The target is an ester cyclase from Streptomyces: MTDLDAVRRDRGTAEDTVRRFFTTLTAPGEPPPLNDLLDEDAHSHDPMNPQDTIGLDNIRAEHRMWHAAFDAAFAVEDLLAQGDRACARWTWRATHTGEFLGIAPTGRRVAMTGTTFFRLGADGKITELWWQHDQLGLMEQLGALDELEQ

The starting binder was an antibody Fv: VH: QVQLVESGGGVVRPGRSLRLSCAASGFTFSPYGMNWVRQAPGKGLEWVAYINSRGNTQYYRDSVKGRFTISRDDSKNTLYLQMNSLRTEDTAVYYCARFTPGVDDDIGFIYGMDVWGLGTTVTVSS VL: DIVMTQSPLSLSVTPGEPASISCRSSQSVVANDIFNELDWYLQKPGHSPQLLIYLASNRFSGVPDRFSGSGSGTEYTLKISRVEAEDVGVYYCMQNLLFPYTFGQGTKLEIK

Folding the sequences together gives this model.
């Protein structure tokens, strides 16, 4: 494998892994395991959470919590990858069908936009991800923004 | 070929029950939210019920709450509508339709009811 | 419930001429100020309904480009630039922002 071919394959591999990650999160019903995509000790950073979510099992538990509240799908709008890093710009659309952060299900169609930055390890699995997404817009749609204004 | 086919319609007296089935073929059924929509003779379309892809969340129009139950059996690729305590105003053609926020990287989300069944007729008369 | 009101309820159009159907909702049907949760359906005589337009303005696969949708908030329009004989039927708008999902009354399109 030449140096240039290895770099080009690494970029394509990172891009493929990130697209598969969002496809896995989007799958209705029981998603496939994330263990092919995420390192067992992966770190997830989400400003919504007071602490990082550490480890594959905890990341899966967090996604199950979102799945319990929303029938949702991601659309990846842009994706840039270089070396062991990638960044995705996405749209998330959902129906609010379960309890979320103390908010009873509204049945409302909701949408959120965001970006996620990724680091991948030498084996091509995600080792770290940083979420930035429009939580205020989501909370407004769910009828919770009035608390923030007060 | 993507297809939905309803069955189980018929003529019944008020107060009786019917169970409608909607058989899906030509696509993977389990990822889709599903709807029942009805149309009374000479009238417009009226949404009746929704069930999510996991089968654990259902919504109903008010006039059928407590009488109708939407359900699904993903192992049989079949959607159901159990209709109890039928009334004359329930007389209609009943359609099933798939409805999903699905993902398509080429064209984005598809939210509409993009596949409809052929309909099955329910007549409630004394 | 969100009430959807269509106008007119009936149209008679000469082939090759344009047609326009309006749909008004009793409250906004927009998610996150971005997504107009408004569909248009056509039910041809003797057939099941078929999807024409989703998210107010996106043509569903296979729908001819003479059909276009526009609008936002509470006001939506379906336009047919040149009506053809195959366009006859009843047109419905529907909101899918909030349960119960609701249709307009329907607009019957006929050829003169």
């Amino acid at each position: 494998m030449t140096d240039l071919d290895a770099v080009r394959r690494d970029r394509g591999t990172a891009e493929d892994t990130v697209r598969r990650f969002f496809t896995t999160l989007t799958a209705p019903g029981e998603p496939p395991p994330l263990n092919d995509l995420l390192d067992e000790d992966a770190h997830s950073h989400d400003p919504m959470n007071p602490q990082d979510t550490i480890g594959l099992d905890n990341i899966r538990a967090e996604h199950r919590m979102w799945h319990a509240a929303f029938d949702a799908a991601f659309a990846v709008e842009d994706l840039l990858a270089q070396g062991d890093r990638a960044c995705a710009r996405w749209t998330w659309r959902a129906t609010h069908t379960g309890e979320f952060l103390g908010i009873a299900p509204t049945g409302r169609r909701v949408a959120m936009t965001g970006t996620t930055f990724f680091r991948l390890g030498a084996d091509g699995k995600i080792t770290e991800l940083w979420w930035q997404h429009d939580q205020l817009g989501l909370m407004e749609q769910l009828g919770a923004l009035d608390e923030l204004e007060q | 070929q993507v297809q939905l086919v309803e069955s189980g319609g018929g003529v019944v007296r008020p107060g009786r029950s019917l169970r409608l089935s909607c058989a899906a073929s030509g696509f993977t059924f389990s990822p889709y939210g599903m709807n029942w929509v009805r149309q009374a003779p000479g009238k417009g379309l009226e949404w009746v019920a929704y069930i999510n892809s996991r089968g654990n969340t259902q919504y109903y129009r008010d006039s059928v709450k407590g009488r109708f139950t939407i359900s699904r059996d993903d192992s049989k690729n079949t959607l159901y509508l159990q209709m109890n305590s039928l009334r004359t105003e329930d007389t209609a053609v009943y359609y099933c339709a798939r409805f999903t926020p699905g993902v398509d990287d080429d064209i984005g989300f598809i939210y509409g009811m993009d596949v409809w069944g052929l309909g099955t007729t329910v007549t409630v008369s004394s | 419930d969100i009430v959807m009101t269509q106008s007119p309820l009936s149209l008679s159009v000469t082939p090759g001429e344009p047609a326009s159907i309006s749909c008004r909702s009793s409250q906004s049907v927009v998610a996150n100020d971005i997504f107009n949760e408004l569909d248009w359906y056509l039910q041809k005589p003797g057939h099941s309904p078929q999807l024409l337009i989703y998210l107010a303005s996106n043509r569903f696969s296979g729908v001819p480009d003479r059909f276009s949708g526009s609008g936002s908030g509470t006001e939506y329009t379906l336009k047919i630039s040149r009506v053809e004989a195959e366009d006859v039927g009843v047109y419905y708008c529907m909101q899918n922002l909030l349960f119960p999902y609701t249709f307009g009354q329907g607009t019957k399109l006929e050829i003169k």

Binder residues carry the prefix H: or L: for the heavy or light chain, target residues have no prefix, and numbering is sequential along each chain. Every structure and binding outcome here comes from computation, and none was measured.

The site lay mostly across the target's strands, where two arginines, R93 and R109, sat among small residues such as alanine and threonine. H:F109 covered a patch around A73, A75 and T91, while L:E37 formed salt bridges with both arginines. Elsewhere, H:R54 paired with D71, and the backbone of L:L97 hydrogen-bonded to that of R109.

Round 1 combined H:R54G/H:Y111H/L:F99H. Besides pairing with D71, H:R54 in CDR-H2 had hydrogen-bonded to the backbone of target H67. H:Y111 in CDR-H3 had touched both arginines and bonded to the A94 backbone, and L:F99 in CDR-L3 had rested on G107. The calculation strongly disfavored the variant, and it could not be placed reliably on the target. Losing a salt bridge and shrinking two aromatic side chains may all have contributed.

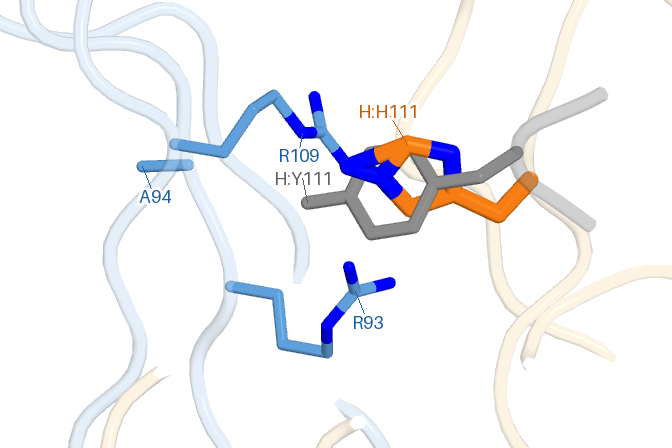
H:Y111H beside R93, A94 and R109, with the old side chain in gray, the new one in orange and target residues in blue. Here and below, any dashes link polar atoms that lie close in one sampled model; the text follows the consensus of the predictions, so the two can differ.

Round 2 made the substitution H:V103Q in CDR-H3, where valine had touched T26. Predicted binding was essentially unchanged, so the parent sequence, meaning the best design so far, stayed in place. Glutamine hydrogen-bonded to T26, but packing was lost between H:Y111 and R109 and between L:F35 and R93, perhaps cancelling the gain.

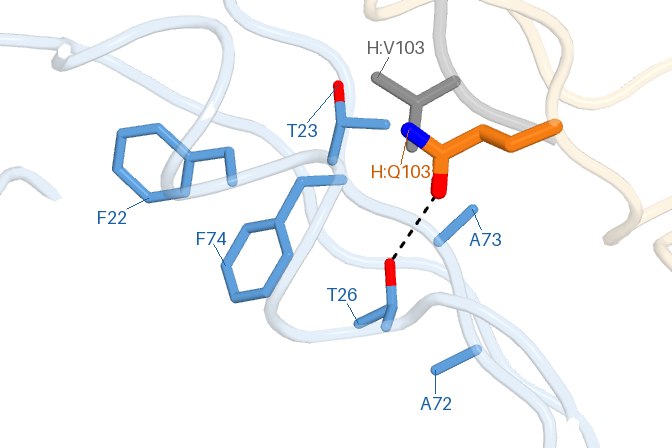
H:V103Q near T23, T26 and A73, with the old binder laid onto the new pose.

In round 3, H:Y59T replaced a CDR-H2 tyrosine that lay against G107. This variant was expected to be a weaker binder and was dropped. Its modelled placement was too uncertain to give contacts. Glycine leaves its backbone open to a flat ring, and threonine was probably too short to cover it.

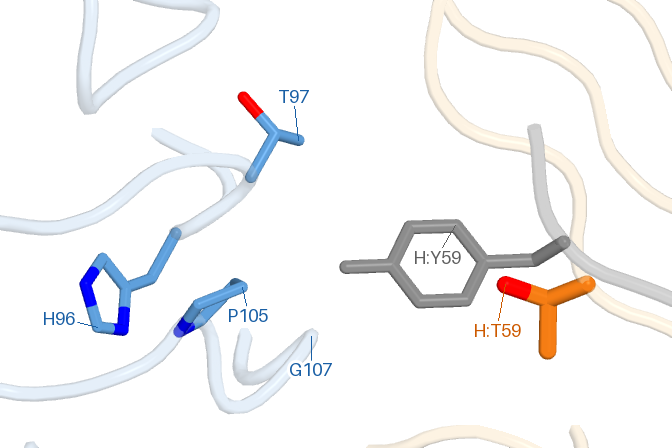
H:Y59T with T97, P105 and G107.

Round 4 tried H:P101F, at a CDR-H3 proline that had only grazed D71 and A73. The substitution was predicted to improve binding and entered the parent sequence. Phenylalanine settled against A72, A73 and R93. Small alanines leave room for a ring, and arginine offers a broad surface to lean on, so the larger side chain likely filled unused space.

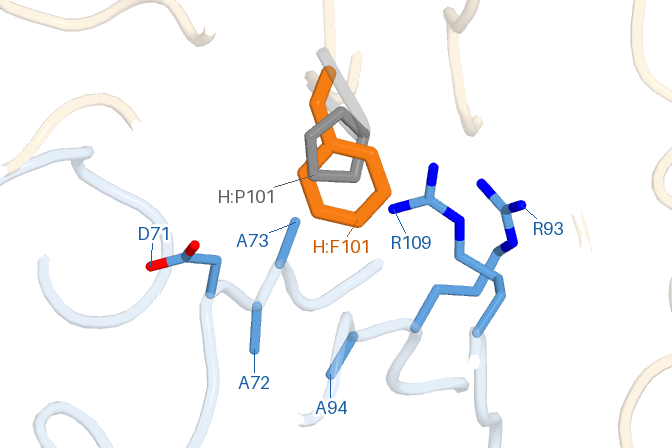
H:P101F with A72, A73 and R93.

Round 5 brought together H:N52H/H:F101E/L:E37Y. H:N52 in CDR-H2 had lightly contacted D71 and T97, H:F101 had covered A72, A73 and R93, and L:E37 in CDR-L1 had bridged the arginines. Binding was predicted to be severely impaired, and the parent sequence was kept. No dependable pose emerged. Removing both the ring packing and the salt bridges is a plausible cause, though their effects cannot be separated.

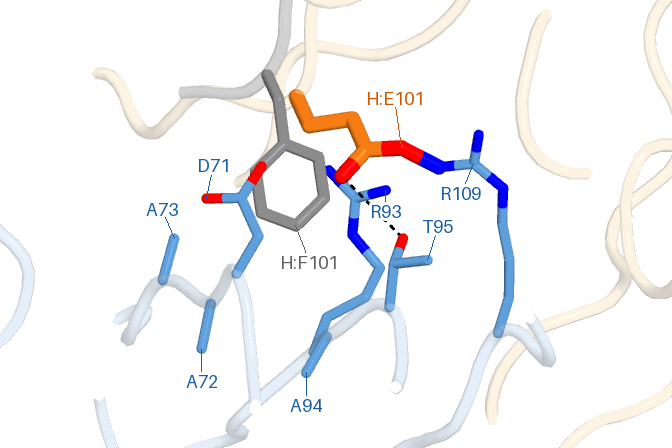
H:F101E with A72, A73, R93 and R109.

Round 6 tested L:E37D alone, shortening the acid that paired with R93 and R109 by one carbon. The calculation strongly favored it, and it was carried forward. Aspartate kept only the salt bridge to R93. The charge still suited this basic patch, but the contacts do not explain so large a gain.

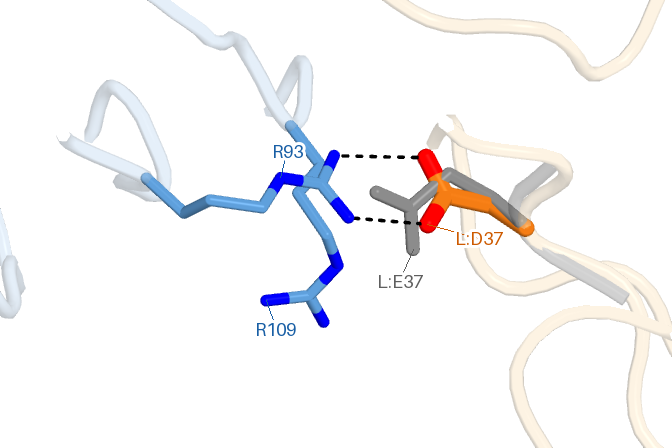
L:E37D with R93 and R109.

Round 7 introduced H:F101Y/L:A31V/L:F35M. H:F101 had rested on A72, A73 and R93. In CDR-L1, L:A31 had skimmed both arginines, A111 and Q141, while L:F35 had covered T91, R93 and A111. The result was expected to be a much weaker binder and was set aside.

The tyrosine lay against D71 and A73, no longer on R93, and the methionine lacked the T91 contact, which H:F109 also lost. The valine reached R109, V110 and A111, and the hydrogen bonds of CDR-H2 rearranged. Disturbed aromatic packing may have outweighed the new contacts, but no single substitution can be blamed.

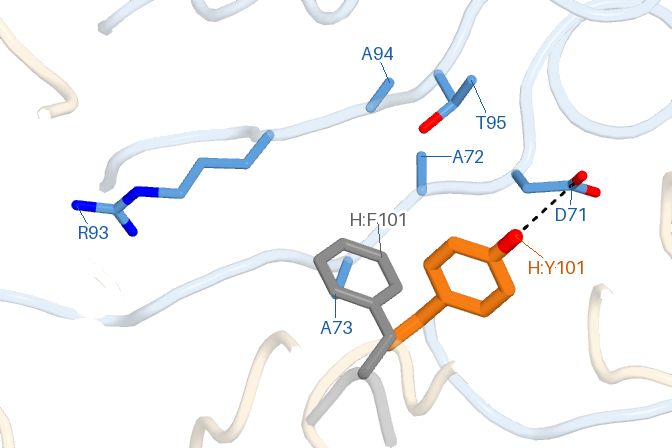
H:F101Y with D71, A73 and R93.

In round 8, L:Y101Q replaced a CDR-L3 tyrosine that hydrogen-bonded to R109. The calculation was largely indifferent, and the tyrosine stayed. Glutamine scarcely reached R109, but L:N96 picked up a hydrogen bond to that arginine and may have compensated.

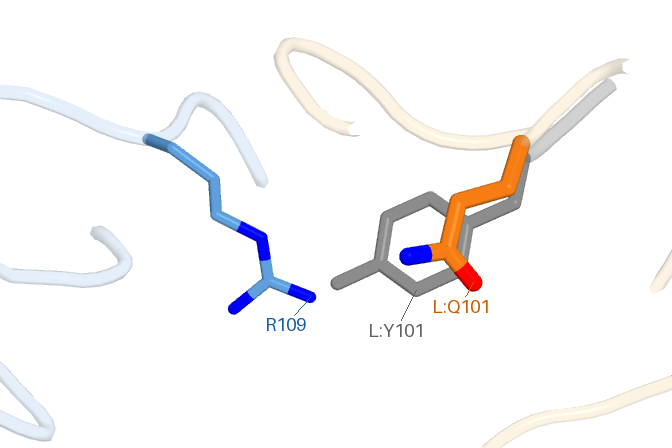
L:Y101Q beside R109.

Round 9 made H:F109A in CDR-H3, where the ring had spanned A73, A75, T91, W92 and R93. This was predicted to impair binding and was not kept. Alanine retained only a faint contact with A75, probably leaving the patch uncovered. Neighbors shifted too: the light chain gained hydrogen bonds, but H:F101 lost R93, H:V103 lost A75 and H:Y59 lost a hydrogen bond to G107.

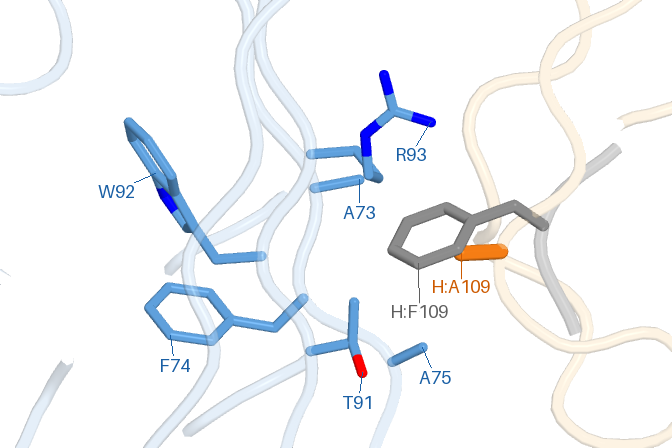
H:F109A with A73, A75, T91, W92 and R93.

Round 10 combined H:F99E/L:N32G/L:D37E. H:F99 in CDR-H3 had leaned on R109. L:N32 in CDR-L1 had bonded to the A111 backbone and touched A111 and Q141, and L:D37 had paired with R93. The set was favored by the calculation and became the parent sequence.

H:E99 formed a salt bridge with R109, and the restored L:E37 again engaged both arginines. L:G32 bonded to Q141 through its backbone, while L:A31 gained packing against R109 and V110, and L:I34 against T91. H:F101 lost its contact with A73. An added charge pair and a closer-fitting CDR-L1 could explain the gain. Since aspartate had been preferred at L:37 when tested alone, the return to glutamate was not necessarily helpful in itself.

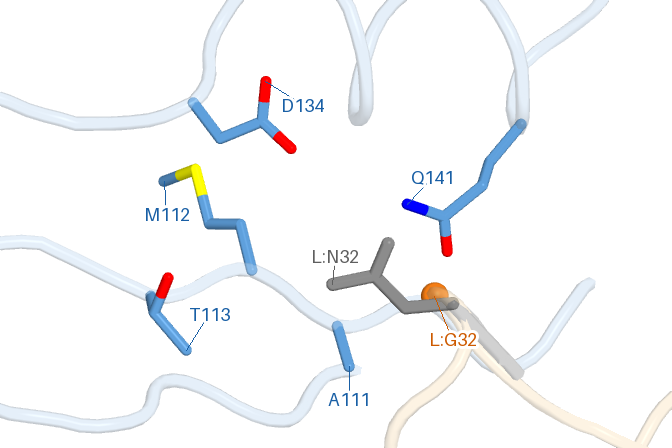
L:N32G with A111, M112 and Q141.

Round 11 applied H:G102D/L:G32A/L:E37S. H:G102 in CDR-H3 had brushed A73, L:G32 had bonded to Q141, and L:E37 had held both arginines. A much weaker binder was predicted, so the parent sequence stood. The aspartate found no stable partner, the alanine touched A111 in place of Q141, and the serine hardly reached R93. L:A31 and L:I34 also lost packing. The missing salt bridges are a likely cause, although the two glycine replacements may have strained their loops as well.

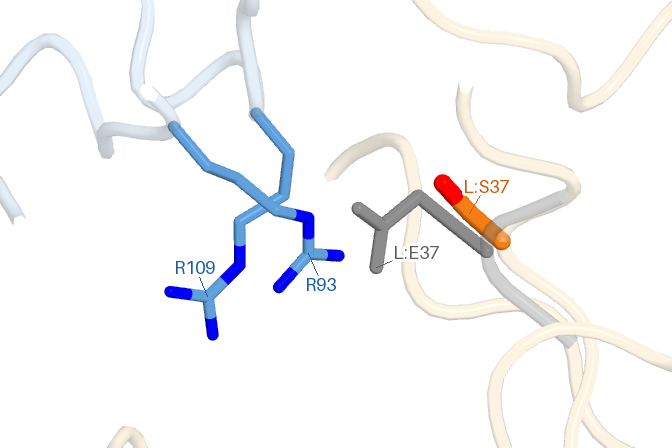
L:E37S with R93 and R109.

Round 12 tried H:F109T, at the ring covering A73, A75 and T91 through R93. It was heavily disfavored by the calculation and discarded. Threonine made no lasting target contact, while H:V103 came away from A75 and L:I34 from T91. As with alanine, a small side chain seemed unable to span the patch or support the packing around it.

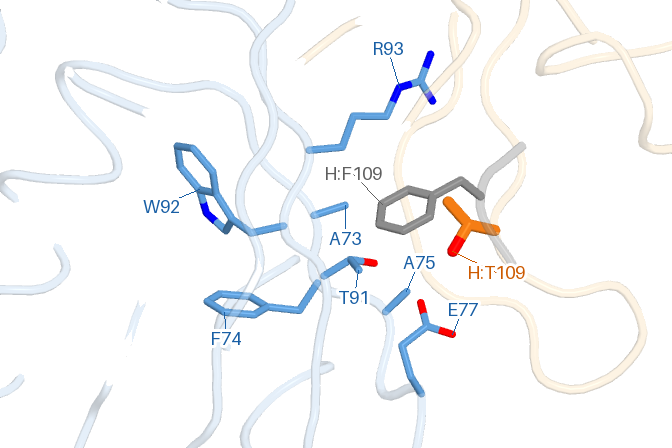
H:F109T with A73, A75, T91 and R93.

In round 13, H:Y59I replaced the tyrosine that, in this parent sequence, both lay on G107 and hydrogen-bonded to its backbone. The variant was expected to bind more weakly, and tyrosine was retained. Isoleucine made only glancing contact with G107, and L:I34 lost A111. Together with the threonine result, this suggests that a short, branched side chain cannot match tyrosine's reach, whether it is polar or not.

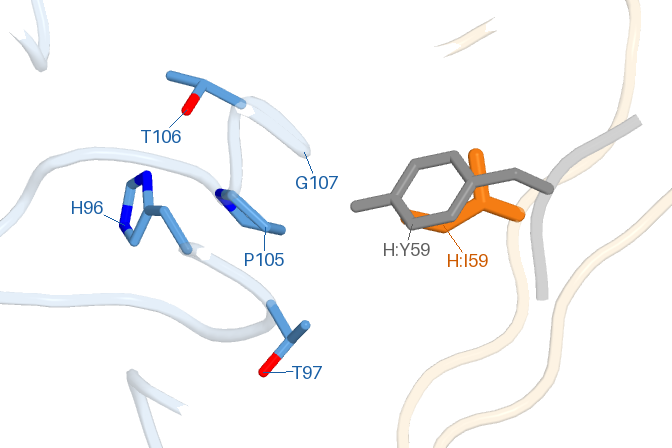
H:Y59I with P105, T106 and G107.

Round 14 made H:F101R, where phenylalanine now contacted A72, R93, A94 and R109. The substitution was predicted to impair binding and was left out. Arginine made only fleeting contacts with T26, P28, D71 and A72. It gave up the ring's packing, and its positive charge was probably unwelcome beside R93 and R109.

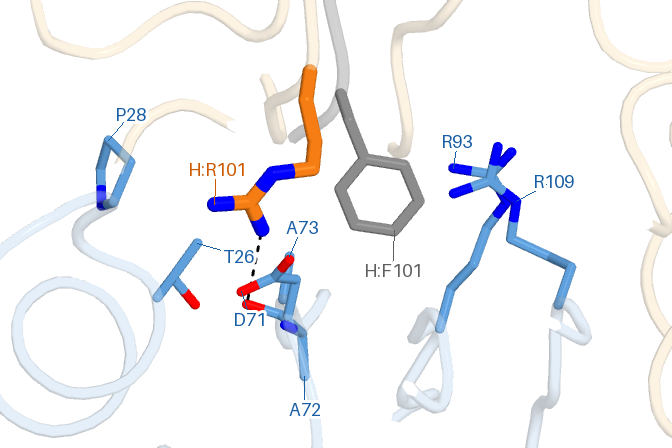
H:F101R with D71, A72, R93 and R109.

The best design overall was the one from round 10. It differed from the start by H:F99E/H:P101F/L:N32G and was expected to be a much stronger binder, with a confidently modelled interface.

Its sequence was: VH: QVQLVESGGGVVRPGRSLRLSCAASGFTFSPYGMNWVRQAPGKGLEWVAYINSRGNTQYYRDSVKGRFTISRDDSKNTLYLQMNSLRTEDTAVYYCARETFGVDDDIGFIYGMDVWGLGTTVTVSS VL: DIVMTQSPLSLSVTPGEPASISCRSSQSVVAGDIFNELDWYLQKPGHSPQLLIYLASNRFSGVPDRFSGSGSGTEYTLKISRVEAEDVGVYYCMQNLLFPYTFGQGTKLEIK

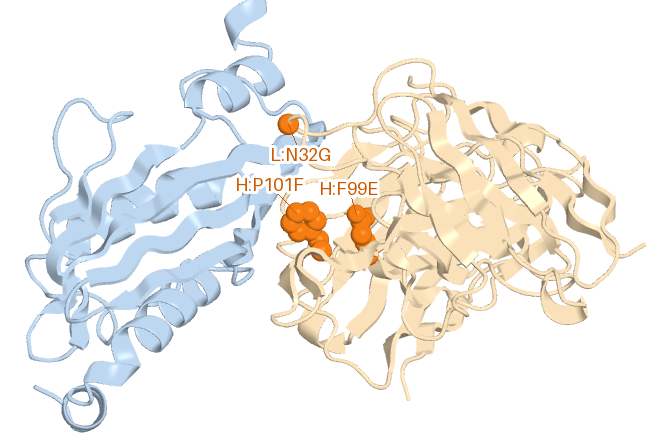
The whole final complex, with the target in pale blue, the binder in pale orange and the side chains that differ from the start as orange spheres.

Against this target, the predictions favor aromatic rings over the strands and acids beside the arginines. The clearest preferences are phenylalanine at H:101 and H:109, around R93 and its small neighbors, and tyrosine at H:59 against G107. They also favor an acid at L:37, where aspartate won the direct comparison and glutamate served in the best design alongside H:E99 and L:G32. The case for those last two, and for keeping H:R54 against D71 and L:F35 over T91, rests on contacts and combined substitutions. H:103 and L:101 each tolerated glutamine. The changes to avoid are small side chains at H:109, short branched ones at H:59, positive charge at H:101 and, less certainly, loss of the acid at L:37.